# What does this LTD domain ask of a nanobody?

## The two chains and the site

The target is an LTD domain-containing protein from the rotifer Adineta steineri. The binder is a nanobody, whose three variable loops are called CDR1, CDR2 and CDR3.

Target sequence: MNLLESEDLGPVCIDECLPDGKYSQLANTSAIQDVDLTGWRLLRSVNNAPEISFAMPSNFKLDNRKSVKIYACDEDSERLPCDLVSSNISTWDVGHTIITRLLNDNDEEKAVHIQMIAK

Starting binder sequence: QVQLVETGGGLVQAGGSLRLSCAASGNISNWRLMGWYRQAPGKQRELVAAILRKGGTLYADSVQGRFTISRDNAKNAVYLQMNSLTPEDTAVYFCNAGQGSEDNPAKNEWYWGQGTQVTVSS

Residues are numbered sequentially along each chain, not by an antibody scheme. Every structure and binding effect here is a computer prediction, not a laboratory measurement.

What does the target offer? Mostly strands. One displays M1, L3, E5 and E7, and another V112, I114, M116 and A118, so greasy side chains sit close to acids. Nearby lie I99 and R101, with S45, N48, E51 and E109 around them. In the starting model, the binder's CDR2 covers the first strand, CDR1 leans on the second, and CDR3 reaches towards S45, N48 and I99.

Each round tests one or two changes on the template, the best design so far.

## CDR2 by the acids, and the base of CDR3

What happens if the binder's positive side chain beside E5 and E7 changes shape but keeps its charge? Round 1 makes K54R and T57L, both in CDR2. K54 packs against target E5 and E7, forms a salt bridge with E7 and hydrogen-bonds to the backbone of S6. T57 only brushes L3.

Result: the predicted effect is neutral, and the template stays. R54 sits more loosely by E5, S6 and E7, and L57 still only brushes L3. Keeping the positive charge near two acids may limit the cost.

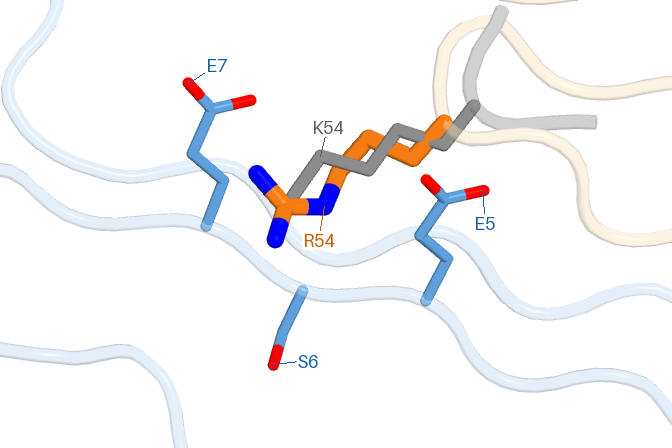
Close-up of K54R with target residues E5, S6 and E7; the old side chain is gray, the new one orange and the target blue. Dashes in these pictures mark polar contacts in a single prediction; some don't hold up in repeat predictions, and the text doesn't count them.

Can one flexible greasy side chain stand in for another? Round 2 pairs L52M in CDR2 with P105G in CDR3. L52 packs on target L3, E5 and I114; the backbone of P105 hydrogen-bonds to R101.

Result: no real difference is predicted, so neither change is kept. M52 holds the old contacts and adds M116, while G105 loses the hydrogen bond. Leucine and methionine are both hydrophobic, which probably makes them near equivalents here.

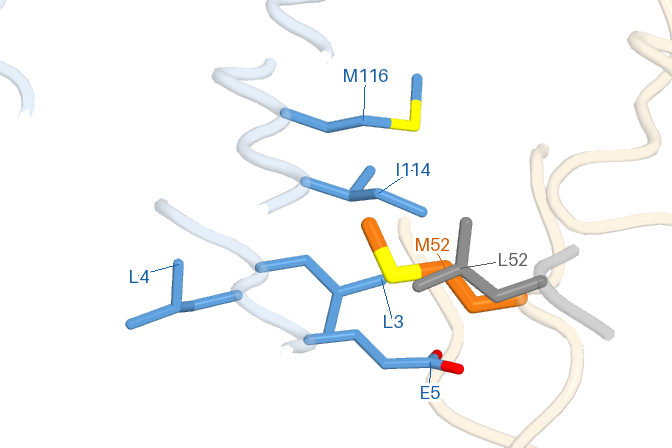
Close-up of L52M with target residues L3, L4, E5, I114 and M116.

## CDR1, the M1 strand and the side of CDR3

Does an arginine belong next to a target arginine? Round 3 makes R32L in CDR1 and N108L in CDR3. R32 has a salt bridge with target E109 and packs on V112 and I114, but lies close to the like charge of R101. N108 packs on E51.

Result: the predicted effect is positive, and both changes enter the template. L32 packs on V112. L108 packs on E51 and I99, and its backbone hydrogen-bonds to E51. Elsewhere, the binder's R53 gains a salt bridge with E109. Relief from the R101 repulsion may contribute, but the round cannot divide credit between the two changes.

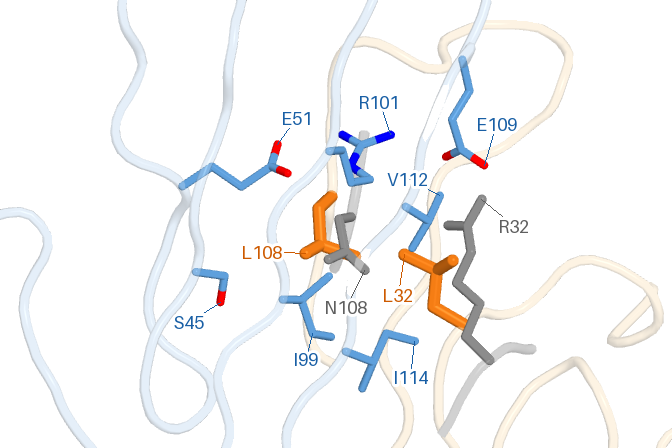
Close-up of R32L and N108L with target residues S45, E51, I99, R101, E109, V112 and I114.

Can moving a single methyl group matter? Round 4 makes L58I in CDR2. L58 lies across target M1, N2, L3, M116, I117 and A118.

Result: the new design is predicted to bind more tightly, and I58 joins the template. Yet it packs on exactly the same six residues, so the contacts do not explain the gain.

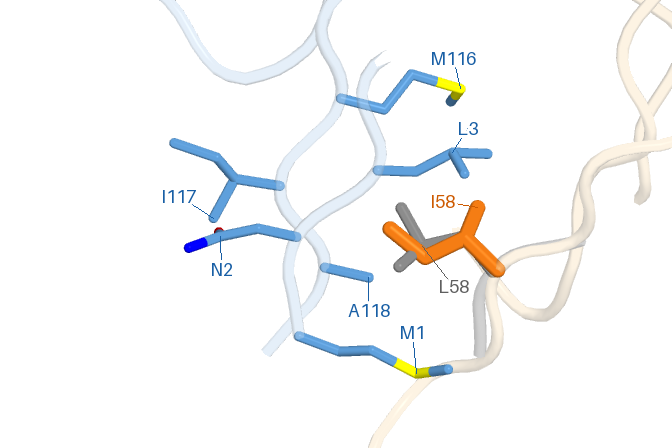
Close-up of L58I with target residues M1, N2, L3, M116, I117 and A118.

What if a position with no side chain receives a large one? Round 5 makes G98Y in CDR3, where G98 has no steady contact with the target.

Result: a positive effect is predicted, and Y98 is carried forward. It packs on target E51 and I99 and hydrogen-bonds to E51. The binder's L108 shifts from E51 to R101. Tyrosine is aromatic and also polar at its tip, which plausibly suits a greasy residue beside an acid.

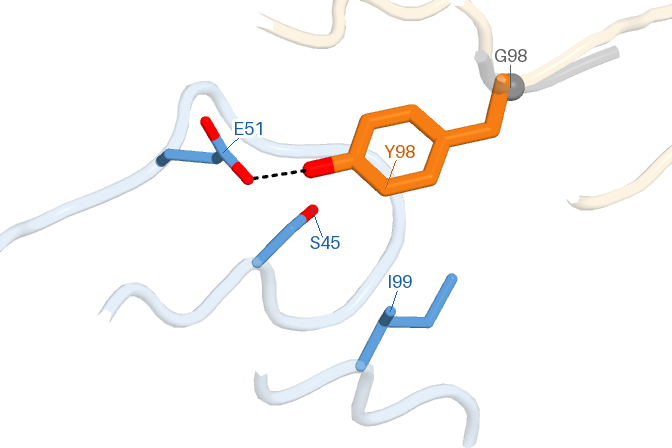
Close-up of G98Y with target residues S45, E51 and I99.

## Across CDR2 and into CDR3

Are the salt bridges of R53 indispensable? Round 6 makes R53M and Y59A, both in CDR2. R53 bridges to target E7 and E109, and Y59 packs on M1.

Result: the prediction barely moves, and the template is unchanged. M53 packs on E5, S6, V112 and I114, with a backbone hydrogen bond to E5; A59 merely grazes M1 and A118. New hydrophobic packing may offset the lost charge pairs, though the paired changes cannot be separated.

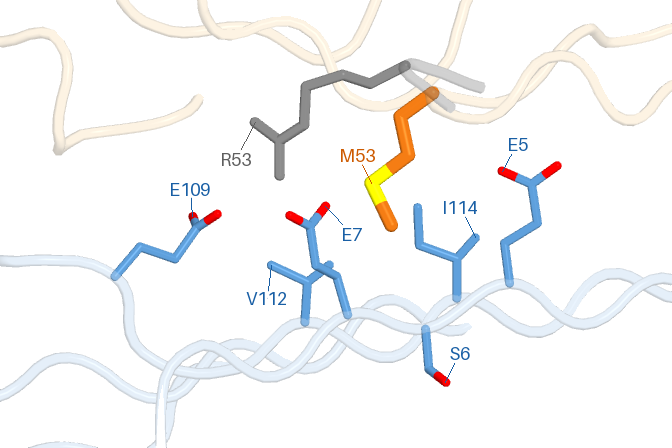
Close-up of R53M with target residues E5, S6, E7, E109, V112 and I114.

Will any aromatic side chain do at the heart of CDR3? Round 7 makes W110Y. W110 hydrogen-bonds to target S45 and packs on N48, T97 and I99.

Result: the predicted effect is strongly negative, and W110 stays. Y110 keeps its contacts with S45 and N48 but loses T97 and I99. Other binder contacts go too, including the hydrogen bonds from Y37 to N48 and from Y98 to E51. Tyrosine's smaller ring system probably fills this site less well.

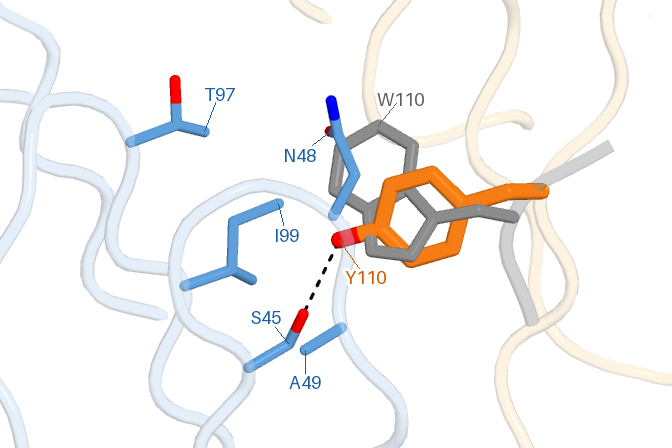
Close-up of W110Y with target residues S45, N48, A49, T97 and I99.

Is there something to gain from a slightly bulkier residue nearby? Round 8 makes A106V in CDR3. A106 packs on target D107, and its backbone hydrogen-bonds to R101.

Result: the two designs are predicted to be about equal, and A106 remains. V106 makes the same contacts. The hydrogen bond comes from the backbone, which may be why the side chain matters little.

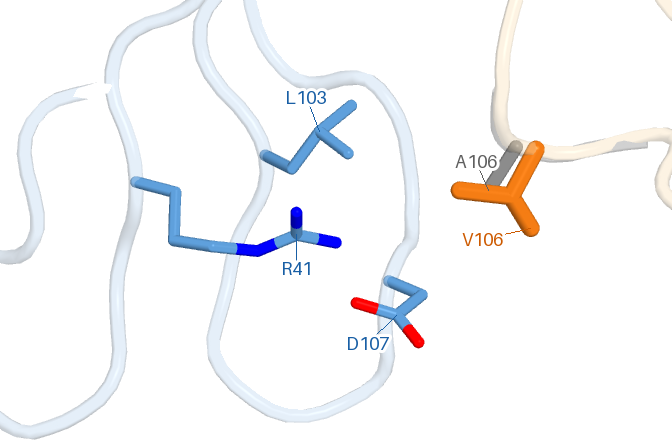
Close-up of A106V with target residues R41, L103 and D107.

## CDR1 and CDR3 revisited

Would a side chain that is both greasy and polar improve on L32? Round 9 makes L32Y in CDR1. L32 packs on target V112 and I114.

Result: the predicted effect is neutral, and L32 stays. Y32 keeps both contacts and adds packing and a hydrogen bond to E109. However, L47 loses A118, D61 loses its hydrogen bond to the M1 backbone, and Y98 no longer packs on E51. These losses may cancel the local gain.

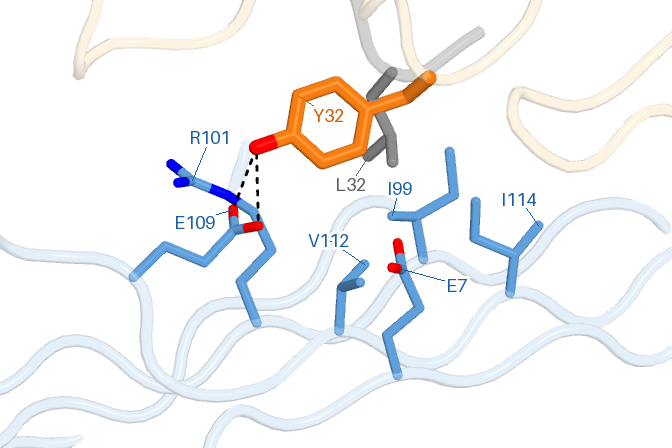
Close-up of L32Y with target residues E7, I99, R101, E109, V112 and I114.

Can a different ring replace Y98? Round 10 makes Y98H and L108V in CDR3. Y98 packs on target E51 and I99 and hydrogen-bonds to E51; L108 packs on R101.

Result: this pair is predicted to bind more weakly, and the template stands. H98 keeps I99 but loses E51, while V108 still packs on R101. Losing the E51 contacts is a likely contributor, though two changes were made.

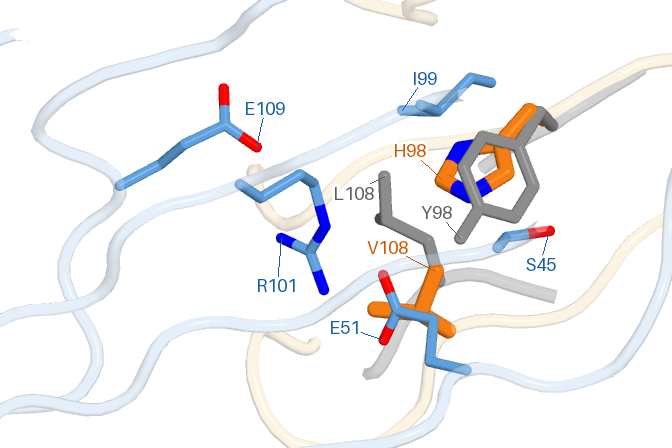
Close-up of Y98H and L108V with target residues S45, E51, I99, R101 and E109.

How much does L33 contribute? Round 11 makes L33A in CDR1, removing most of a side chain that packs on target M116.

Result: almost nothing changes in the prediction, and L33 is retained. A33 has no steady contact with the target. M116 is also covered by other binder residues, which may make this contact expendable.

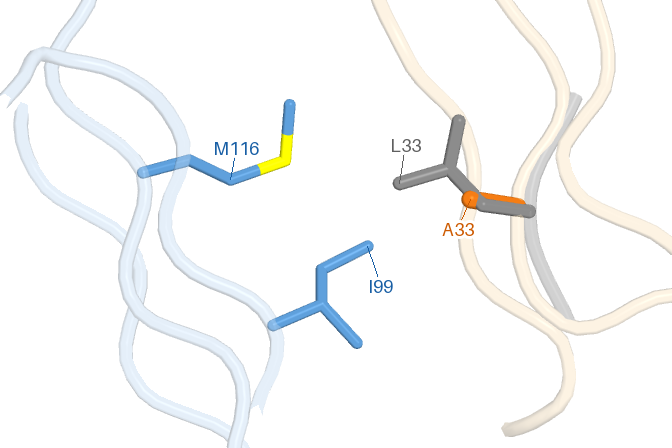
Close-up of L33A with target residues I99 and M116.

What if position 98 is greasy but not aromatic? Round 12 makes Y98V alone, again testing the contacts with target E51 and I99.

Result: the predicted effect is negative, and Y98 stays. V98 only grazes I99 and has lost E51 altogether. Valine is smaller and has no polar group to hydrogen-bond with E51, a probable reason for the drop.

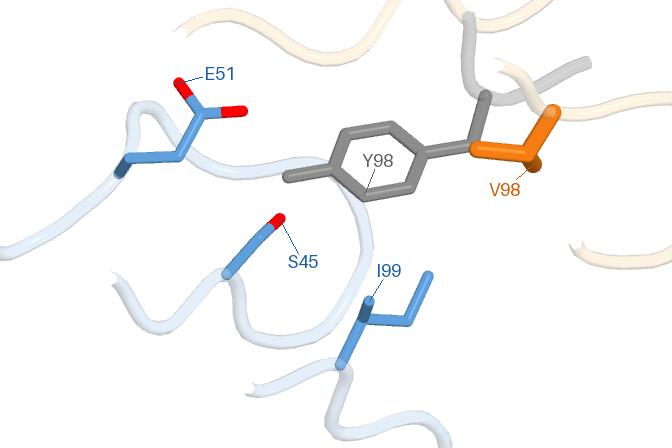
Close-up of Y98V with target residues S45, E51 and I99.

## The centre of CDR3 and the acid-facing edge

Could a tryptophan work from a neighbouring position instead? Round 13 makes K107W and W110E in CDR3. K107 lies loosely near target E51 and R101; W110 has its hydrogen bond to S45 and its packing on N48, T97 and I99.

Result: much weaker binding is predicted, and both changes are dropped. W107 gains no firm contact. E110 packs on and hydrogen-bonds to N48, but loses S45, T97 and I99. A small, charged side chain is probably a poor substitute for a large aromatic one, though the changes were tested together.

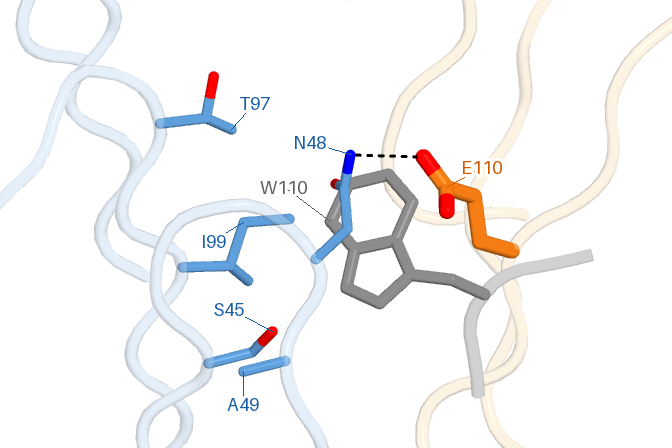
Close-up of W110E with target residues S45, N48, A49, T97 and I99.

Should the CDR2 side chain beside E5 be greasy or polar? Round 14 makes L52T and K54R. L52 packs on target L3, E5 and I114; K54 now packs on E7.

Result: the pair is predicted to bind more tightly, and both changes enter the template. T52 gives up L3 but hydrogen-bonds to E5, still packing on E5 and I114. R54 packs on E5 and E7. Polar and positive groups plausibly suit these acids, but neither change can claim the gain alone.

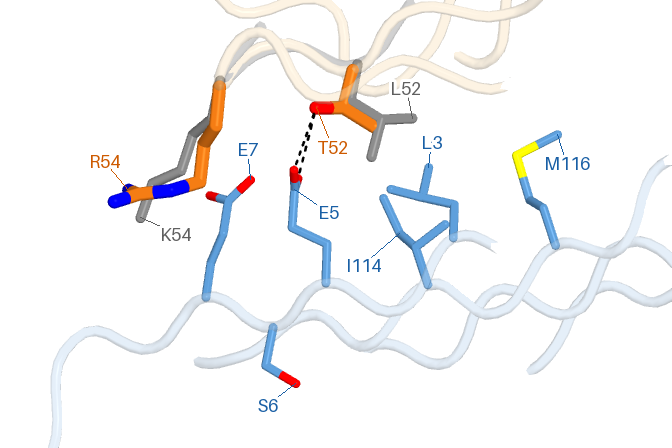
Close-up of L52T and K54R with target residues L3, E5, S6, E7, I114 and M116.

Does position 54 need a charge at all? Round 15 makes R54Y and Y59H in CDR2. R54 packs on target E5 and E7, and Y59 on M1.

Result: the predicted effect is flat, and the template stays. Y54 keeps both contacts and hydrogen-bonds to E7; H59 only skims M1 and A118, and R53 loses its salt bridge with E7. Tyrosine's polar group may partly make up for the missing charge.

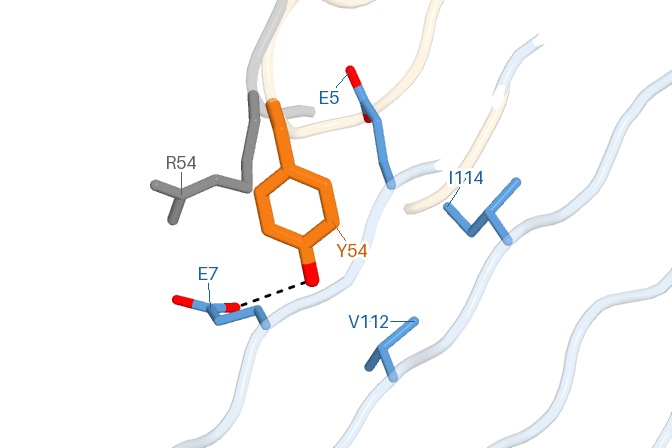
Close-up of R54Y with target residues E5, E7, V112 and I114.

## The whole interface

Which design comes out on top? It is the template from round 14, carrying R32L, L52T, K54R, L58I, G98Y and N108L. It is predicted to bind far more tightly than the start.

Final binder sequence: QVQLVETGGGLVQAGGSLRLSCAASGNISNWLLMGWYRQAPGKQRELVAAITRRGGTIYADSVQGRFTISRDNAKNAVYLQMNSLTPEDTAVYFCNAYQGSEDNPAKLEWYWGQGTQVTVSS

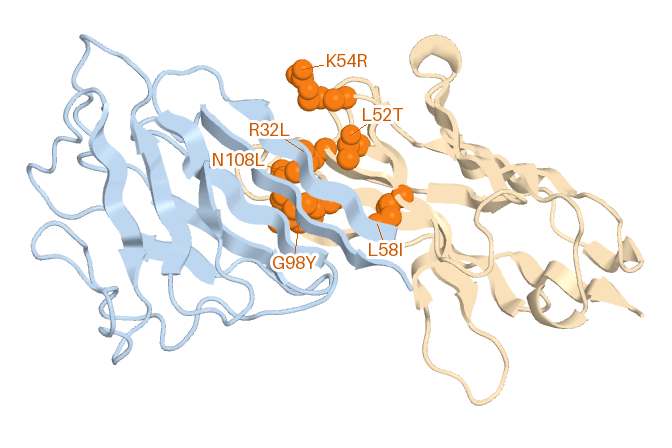
The whole final complex, with the target pale blue, the binder pale orange and the side chains that differ from the start shown as orange spheres.

## What this target wants from a binder

The predictions favor a large aromatic anchor in CDR3. W110, over S45, N48, T97 and I99, is the clearest case: tyrosine alone is much worse, and so is glutamate paired with K107W. Position 98 favors tyrosine, which meets both E51 and I99. Valine is worse there, as is histidine in a paired test.

Against M1, L3 and M116, position 58 favors isoleucine over leucine, for reasons the contacts leave open. At position 32, leucine and tyrosine are predicted to be equivalent. Replacing the arginine near R101 came with a gain, but one shared with N108L.

Facing E5 and E7, threonine at 52 with arginine at 54 is favored as a pair. Tyrosine at 54 also seems tolerable, though it was tested only alongside Y59H.

What should be avoided? Chiefly shrinking W110 or stripping Y98 of its contact with E51. Nor should contacts simply be counted: L32Y adds some without a predicted benefit, and L33A loses one without a predicted cost.